Biochemist: The target is a DUF1579 domain-containing protein from Erythrobacteraceae: MTCEPLDLTGQWHGTYTYPRNYGPATPFLATIEDQAGSLFGSIIEPDAFHGSQETMEAAIAGHRAGRSVDFTKTYRGQQFGYENPVDYVGQLSSDGLSVSGVWSLIEHNGTFEMFREISLSAQVEDEASEEVHEALEL

The starting antibody Fv, numbered sequentially along each chain, is: VH: EVQLVESGGGLVQPGGSLRLSCAASGFTFYYQDMHWVRQAPGKGLEWVASIDPEGDDTYYADSVKGRFTISADTSKNTAYLQMNSLRAEDTAVYYCARGPSGPSGDYKGTFEYWGQGTLVTVSS VL: DIQMTQSPSSLSASVGDRVTITCRASQSVSDDLAWYQQKPGKAPKLLIYSASKLLSGVPSRFSGSRSGTDFTLTISSLQPEDFATYYCQQDKSRPYTFGQGTKVEIK

Here is the predicted structure of the unmutated complex.
């Protein structure tokens, strides 16, 4: 039985969370390229853990097989507390608009979700980007 | 930013007890292992104890095992060091310390944040 | 327990000098070594983590390196504010242990 390929190429707005109060829920903006299941791209997110107004950048590398999504997030900078890659494993929804799952480190894991809108007007994309930008500035 | 403030130090006789507190505060709170590190006057640094604030996992240096108890009250963002059966060699400035703030840091015993310390003097 | 042997115990140097402090672990600690600066009457301040990684906000004149169980803290051009005692510390395994310290005095 075959399914139509699902492509993750695009801009995704997401949030990752920690169990209990180990860390803040953190919004992120991901830009993903999907070339036949090979995933790469970037993430931006606020430095919510140091309470600074800085933006943290990370690289994405991974793969998709059907709706199964598996990528590693690696922060680009040299900042204490951001040094280890984080594994993300999730499922793409049947409509192709959301991915949800778990992120993991050796000692910790939590959940994430991210969503995209289908090719919509620039106004809708601009509003979503502004929400992430405002969160980053707070 | 994370701030750590120790309290509870003072003068105590050998065999006595003291309870140290370490109050943590900051803009956004994250639990990391909390640690106590001490420094005898004119001497170097010695790790004393650690606690995982969510679990019951506690760890002690052999020099204090059985006499000191580390604990945490996560609702108050505070760690404690109960020191019993104190000896002259326990005389030191006691620092609380904490590892990195971040989403993917190593949570071992590298101490990014330190309090200013509280002096414990054990003397007759 | 892992012993950390630090040398020299003290040194005197002039502003602008290159200063090197060494620390030897009694067994492998991989890169699990930190360097701290402590000024009189103050708490220690982390400079270097993971043997060679500079903490944000620490001047770039500080650097760390590893060769096997030997670790080095280097100050490439000593400044007046670098007068302090420096400690290495392994965090590979409990008990976490510190070197005995190196007092750096400015001539």
């Amino acid at each position: 039985m075959t399914c139509e390929p699902l492509d993750l190429t695009g801009q995704w707005h997401g949030t990752y969370t920690y169990p209990r109060n180990y860390g803040p829920a953190t919004p992120f903006l991901a830009t993903i390229e999907d070339q036949a299941g090979s995933l790469f791209g970037s993430i931006i997110e606020p430095d919510a853990f140091h309470g600074s107004q800085e933006t943290m950048e990370a690289a994405i590398a991974g793969h998709r097989a059907g709706r199964s999504v598996d990528f590693t997030k690696t922060y680009r900078g040299q900042q204490f507390g951001y040094e280890n890659p984080v594994d993300y494993v999730g499922q793409l929804s049947s409509d192709g608009l959301s991915v949800s799952g778990v992120w993991s480190l050796i000692e910790h894991n939590g959940t994430f979700e991210m969503f995209r809108e289908i090719s919509l007007s620039a106004q809708v994309e601009d509003e979503a980007s502004e929400e992430v930008h405002e969160a980053l500035e707070l | 930013e994370v701030q750590l403030v120790e309290s509870g130090g003072g003068l105590v006789q050998p065999g006595g007890s003291l309870r140290l507190s370490c109050a943590a505060s900051g803009f956004t709170f994250y639990y990391q292992d909390m640690h106590w590190v001490r420094q005898a006057p004119g001497k170097g640094l010695e790790w004393v104890a650690s606690i995982d604030p969510e679990g019951d996992d506690t760890y002690y240096a052999d020099s204090v095992k059985g006499r000191f108890t580390i604990s945490a009250d996560t609702s108050k963002n505070t760690a404690y060091l109960q020191m019993n059966s104190l000896r002259a060699e326990d005389t030191a400035v006691y620092y609380c310390a904490r590892g990195p703030s971040g989403p993917s840091g190593d949570y071992k015993g590298t101490f990014e944040y330190w309090g200013q310390g509280t002096l414990v003097t054990v003397s007759s | 327990d892992i012993q950390m042997t630090q040398s020299p115990s003290s040194l005197s140097a002039s502003v602008g000098d290159r200063v090197t402090i060494t620390c030897r672990a009694s067994q492998s600690v991989s890169d699990d070594l930190a360097w701290y600066q402590q000024k009189p009457g103050k708490a220690p301040k982390l400079l270097i983590y993971s043997a060679s990684k500079l903490l944000s906000g620490v001047p770039s004149r500080f650097s760390g390196s590893r060769s096997g169980t030997d670790f080095t803290l280097t100050i490439s051009s000593l400044q007046p504010e670098d007068f302090a005692t420096y400690y290495c510390q392994q965090d590979k395994s409990r008990p976490y242990t510190f070197g005995q310290g190196t007092k750096v005095e400015i001539k």

Structural biologist: All structures and shifts in binding here are computed predictions, unconfirmed by measurement.

Biochemist: What does heavy-chain Ser104Met do?

Structural biologist: This CDR-H3 serine hydrogen-bonds with target Gly81 and Asn84 and touches Leu105. Predicted binding is reduced, and no reliable pose emerges. Methionine is longer and lacks the hydroxyl, probably a poor match for a tight, polar site.

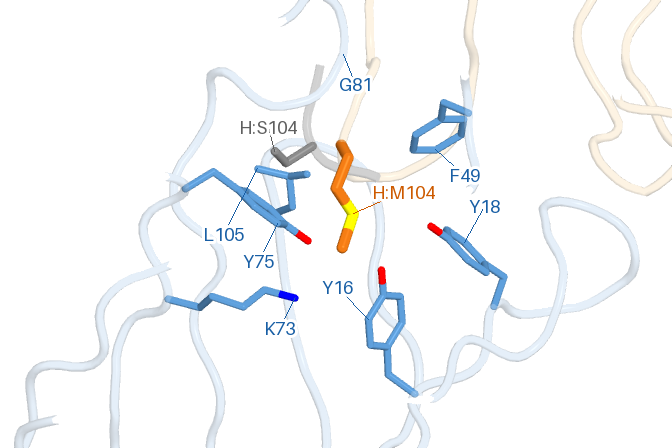
Heavy-chain Ser104Met near target Tyr75, Gly81 and Leu105, with old side chains gray, new ones orange and target residues blue. Here and below, any dashes link polar atoms that lie close in one sampled model; the description keeps to bonds found in a majority of the models.

Biochemist: And heavy-chain Pro103Ala/Tyr107Glu?

Structural biologist: Pro103 lies against target Tyr16, Phe49, Tyr75 and Tyr82, and Tyr107 against target His108. The variant scores above the start and becomes the template. Ala103 keeps most of that aromatic contact and adds a backbone hydrogen bond with target Gly81, plausibly because alanine has the amide hydrogen proline lacks. The new glutamate sits near the target's own Glu107, hardly favorable, but neither change is tested alone.

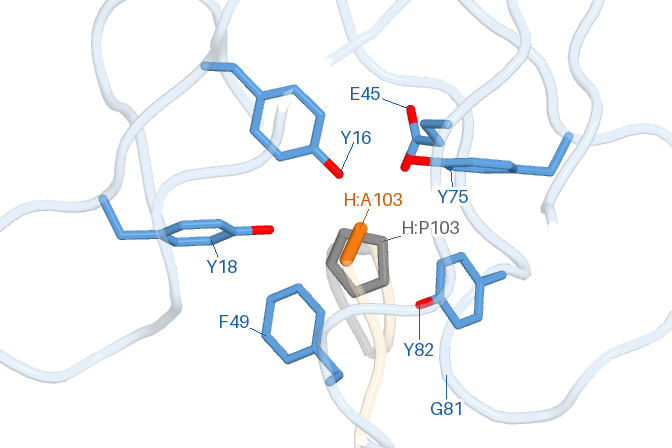
Heavy-chain Pro103Ala with target Tyr16, Phe49, Tyr75, Gly81 and Tyr82.

Biochemist: What about heavy-chain Ser101Lys/Gly102Arg with light-chain Tyr49Asp?

Structural biologist: Ser101 touches target His50, Gly102 grazes Phe49 and Tyr82, and Tyr49 rests on Phe80. The predicted loss is large, with no dependable placement. Three new charges beside aromatic rings may be hard to accommodate.

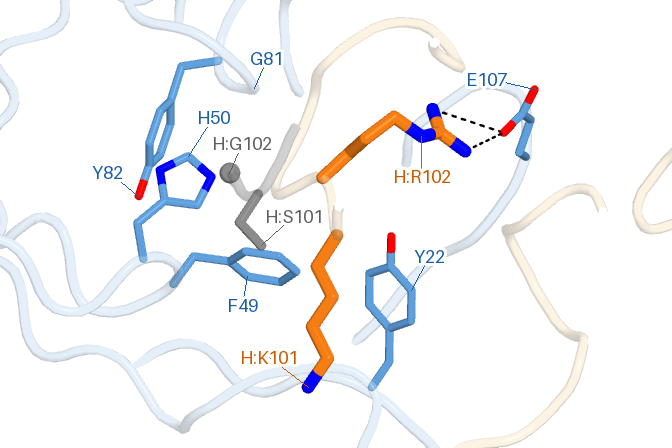
Heavy-chain Ser101Lys/Gly102Arg near target Phe49, His50 and Tyr82.

Biochemist: Heavy-chain Gly102Gln/Ser104Ala?

Structural biologist: Gly102 makes only glancing contact, while Ser104 hydrogen-bonds to the backbone of target Tyr82 and Asn84. Predicted binding is sharply reduced, and the pose is uncertain. Glutamine may crowd the loop, and alanine cannot supply the hydroxyl's bonds.

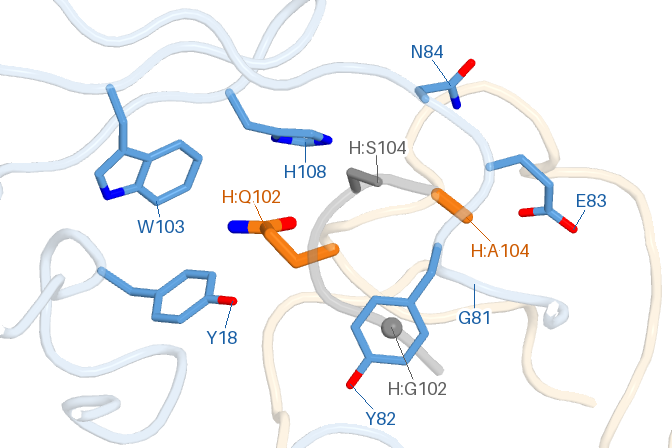
Heavy-chain Gly102Gln/Ser104Ala near target Tyr18, Gly81, Tyr82 and Asn84.

Biochemist: How does heavy-chain Phe27Glu/Ser104Tyr fare?

Structural biologist: Phe27, in CDR-H1, brushes target Phe49, and Ser104 nestles among Tyr75, Tyr82, Asn84 and Leu105. This scores far below the template, without a trustworthy pose. Tyrosine has a hydroxyl but is probably too bulky, though the glutamate could contribute.

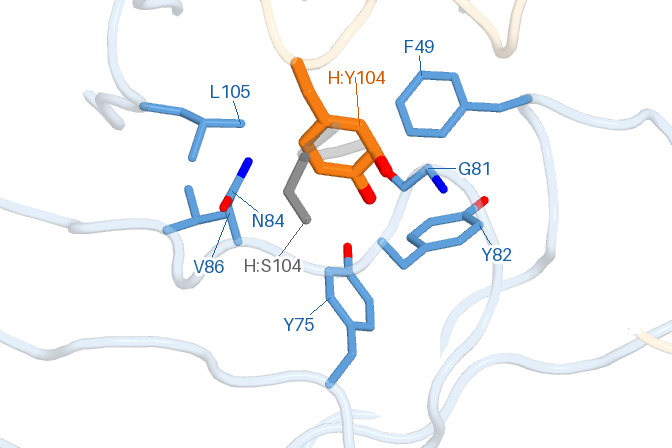
Heavy-chain Ser104Tyr among target Tyr75, Tyr82, Asn84 and Leu105.

Biochemist: And heavy-chain Gly105Ala alone?

Structural biologist: Gly105 shares a backbone hydrogen bond with target Gly81. Predicted binding is improved, making this the template. Alanine keeps the bond and also packs against Gly81. Nearby, heavy-chain Asp106 trades its bond to target Asn84 for one to the Ile106 backbone. The methyl may fill a small gap and steady the loop.

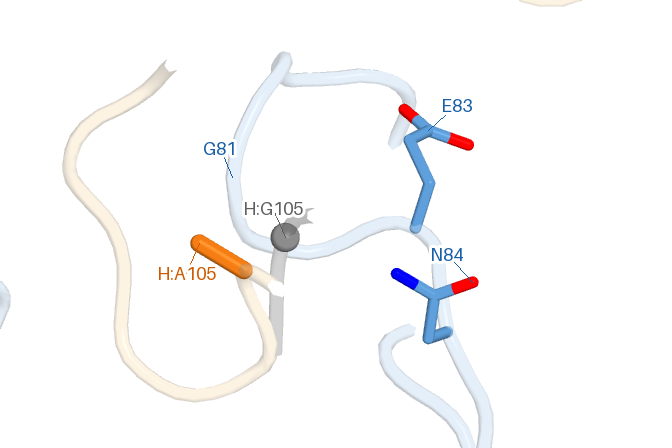
Heavy-chain Gly105Ala beside target Gly81, Glu83 and Asn84.

Biochemist: Next, heavy-chain Glu107Gln/Thr110Phe with light-chain Leu54Phe?

Structural biologist: Heavy-chain Glu107 now bonds to target Asn84 and, like Thr110, touches Phe80; Leu54 skims Gln78. The result is a large predicted loss. Gln107 shifts to target Glu107, Phe110 still meets Phe80, and Phe54 has no lasting contact. Heavy-chain contacts with target Tyr22, Pro24 and His50 disappear, suggesting the Fv sits differently.

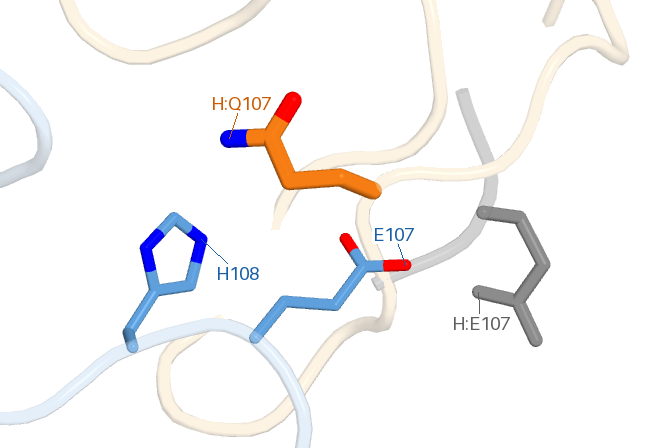
Heavy-chain Glu107Gln near target Glu107 and His108, with the old binder laid onto the new pose.

Biochemist: Heavy-chain Asp56Leu with light-chain Tyr49Ser?

Structural biologist: Asp56 has no persistent target contact, whereas the framework Tyr49 packs against and hydrogen-bonds with target Phe80 and Glu83. Predicted binding is greatly reduced. Leu56 engages nothing, and Ser49 retains only the Phe80 packing, probably being too short for the rest.

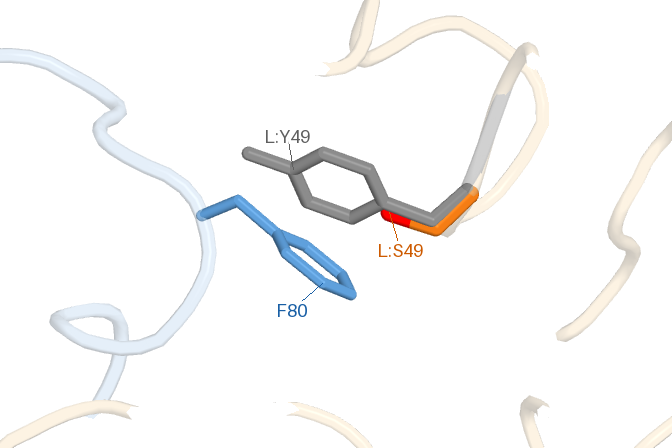
Light-chain Tyr49Ser by target Phe80, with the old binder laid onto the new pose.

Biochemist: What of heavy-chain Pro53Tyr/Lys108His with light-chain Tyr49Ile?

Structural biologist: Pro53 grazes target Tyr22, Lys108 touches target Glu107, and Tyr49 holds Phe80 and Glu83. The variant scores below the template. Tyr53 finds no steady partner and His108 hardly reaches the glutamate. Ile49 preserves the packing but neither hydrogen bond, and light-chain Lys53 loses its salt bridge to target Glu83. Those missing polar contacts may be the cost.

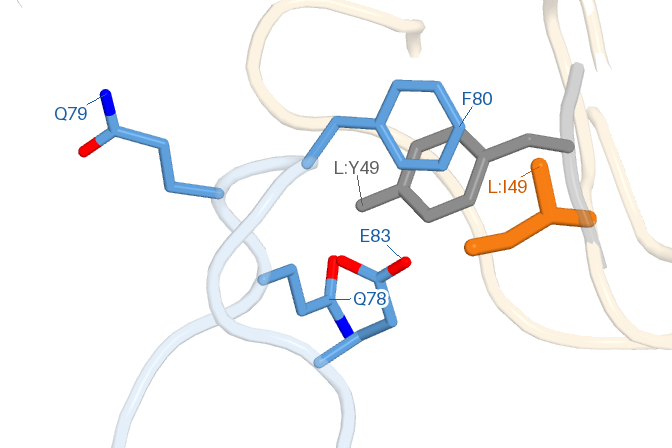
Light-chain Tyr49Ile near target Phe80 and Glu83.

Biochemist: Heavy-chain Gly102Met/Glu107Asp?

Structural biologist: Gly102 lightly contacts target Phe49, Gly81 and Tyr82, and the glutamate reaches Phe80 and Asn84. Predicted binding is heavily reduced, with no credible pose. Position 102 may lack room for a side chain, although shortening the glutamate could also matter.

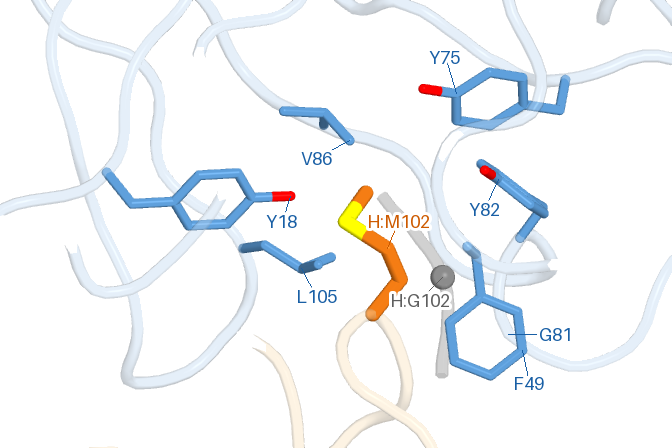
Heavy-chain Gly102Met among target Phe49, Gly81 and Tyr82.

Biochemist: And heavy-chain Glu54Pro/Asp106Tyr with light-chain Tyr49Ser?

Structural biologist: Glu54 lies against target Arg20 and Tyr22, Asp106 bonds to the backbone of target Ile106 and Glu107, and Tyr49 engages Phe80 and Glu83. It scores well below the template. Pro54 scarcely reaches its neighbors, Tyr106 merely packs on Asn84 and Ile106, and Ser49 keeps only Phe80. Weakening three patches together likely explains it.

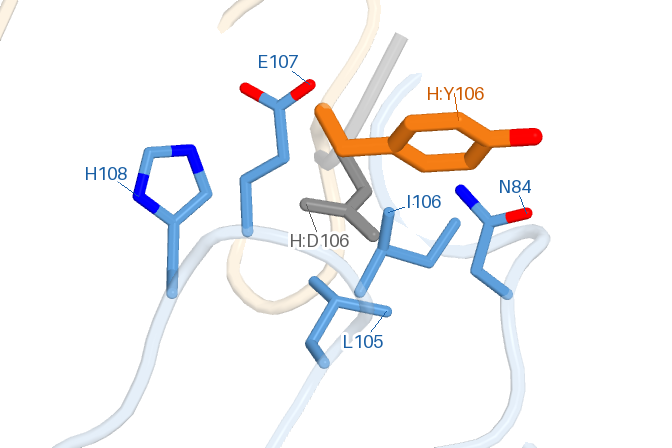
Heavy-chain Asp106Tyr near target Asn84, Ile106 and Glu107.

Biochemist: Heavy-chain Gly102Ala with light-chain Tyr49Pro?

Structural biologist: The glycine skims target Phe49, Gly81 and Tyr82; the tyrosine bonds with Phe80 and Glu83. A large predicted loss follows, and the placement is unreliable. Even a methyl may be too much at 102, but proline also removes the tyrosine's hydroxyl and could distort the framework.

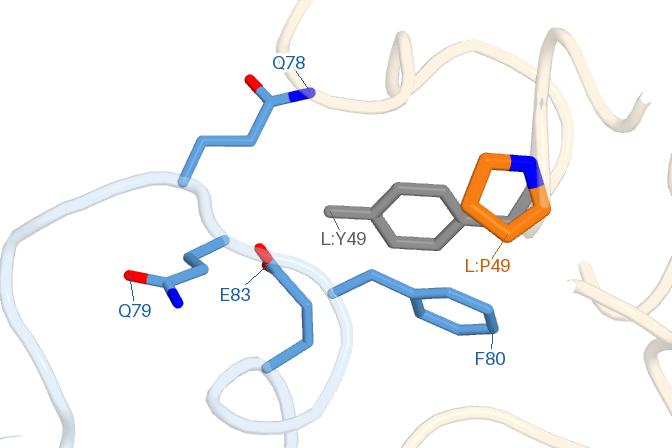
Light-chain Tyr49Pro near target Phe80 and Glu83, with the variant laid onto the earlier design's pose.

Biochemist: What about heavy-chain Phe29Tyr/Ala103Pro with light-chain Leu55Met?

Structural biologist: Phe29 just reaches target Asn21, Ala103 sits among the aromatic rings with backbone bonds to Tyr18 and Gly81, and Leu55 touches Phe80. This brings a predicted gain and becomes the template. Tyr29 packs against target Tyr18 and Phe49, while heavy-chain Thr28 and Tyr30 gain hydrogen bonds to the target backbone. The restored Pro103 keeps the aromatic packing without alanine's bonds, and Met55 stays on Phe80. A better-seated CDR-H1 may be responsible, though no change is isolated.

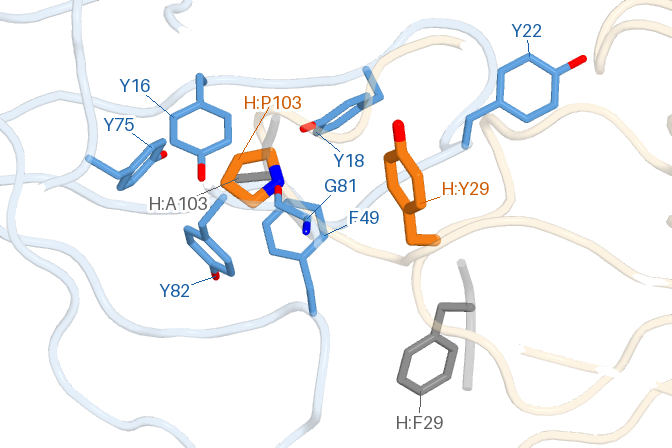
Heavy-chain Phe29Tyr/Ala103Pro with target Tyr16, Tyr18, Phe49, Tyr75 and Tyr82.

Biochemist: Heavy-chain Pro53Leu?

Structural biologist: The backbone of this CDR-H2 proline now hydrogen-bonds to target Tyr22. Predicted binding is strongly reduced. Leucine makes no stable contact, and neighboring Glu54 stops packing against target Arg20. Proline's rigidity probably positions this loop.

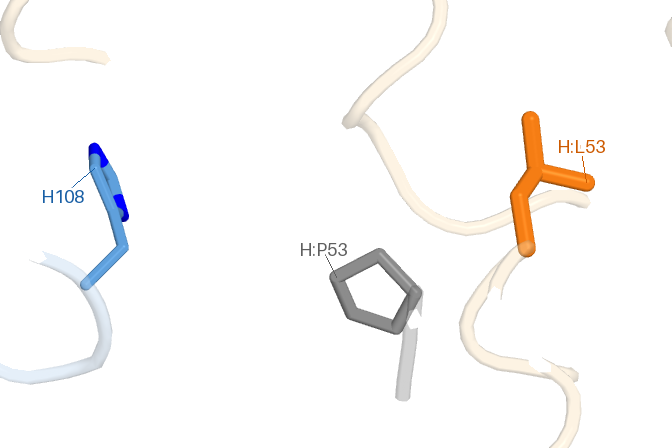
Heavy-chain Pro53Leu with target His108.

Biochemist: And heavy-chain Tyr30Phe/Tyr31Val/Ser101Phe?

Structural biologist: Tyr30 has a backbone bond with target Tyr22, Tyr31 spans Tyr18, Pro19, Tyr22 and His108, and Ser101 contacts His50. The variant scores far below the template. Phe30 and Val31 only brush Tyr22, and heavy-chain Thr28 loses its bonds. Phe101 packs on target Phe49, but apparently cannot offset the loosened CDR-H1.

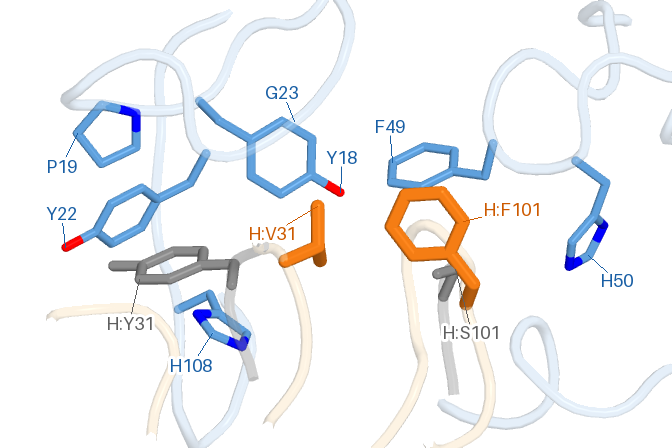
Heavy-chain Tyr31Val/Ser101Phe near target Tyr18, Tyr22, Phe49 and His50.

Biochemist: Which design is best overall?

Structural biologist: The one carrying heavy-chain Phe29Tyr/Gly105Ala/Tyr107Glu and light-chain Leu55Met. Its predicted binding is greatly improved over the start, with moderate confidence in the interface: VH: EVQLVESGGGLVQPGGSLRLSCAASGFTYYYQDMHWVRQAPGKGLEWVASIDPEGDDTYYADSVKGRFTISADTSKNTAYLQMNSLRAEDTAVYYCARGPSGPSADEKGTFEYWGQGTLVTVSS VL: DIQMTQSPSSLSASVGDRVTITCRASQSVSDDLAWYQQKPGKAPKLLIYSASKLMSGVPSRFSGSRSGTDFTLTISSLQPEDFATYYCQQDKSRPYTFGQGTKVEIK

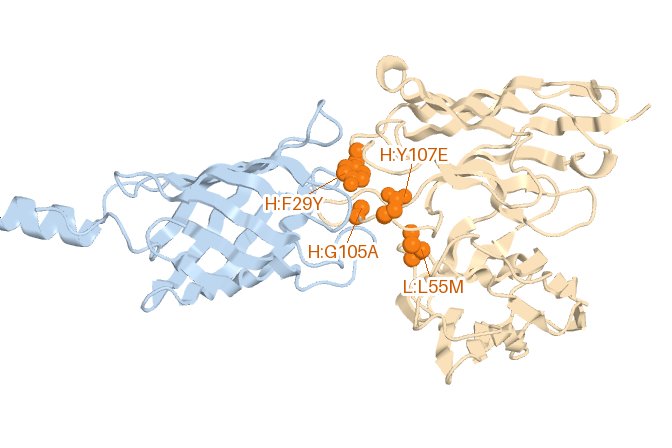
The final complex, target pale blue and binder pale orange, with side chains that differ from the start as orange spheres.

Biochemist: So what does this target want?

Structural biologist: The predictions favor a compact heavy-chain CDR-H3: glycine at 102, proline or alanine at 103 against the target's aromatic cluster, serine at 104 and alanine at 105 along the Gly81–Asn84 loop, and aspartate at 106 for backbone hydrogen bonds. Heavy-chain tyrosines at 29 and 31, with Pro53 and Glu54, suit the target's Tyr18–Tyr22 loop. Target Phe80 and Glu83 favor light-chain Tyr49, which offers both a ring and a hydroxyl, with Met55 and Lys53 alongside.

They disfavor bulk at heavy-chain 102 or 104 and replacing heavy-chain Pro53 or light-chain Tyr49. Only the changes at heavy-chain 53, 104 and 105 are tested singly, so the other preferences are less certain.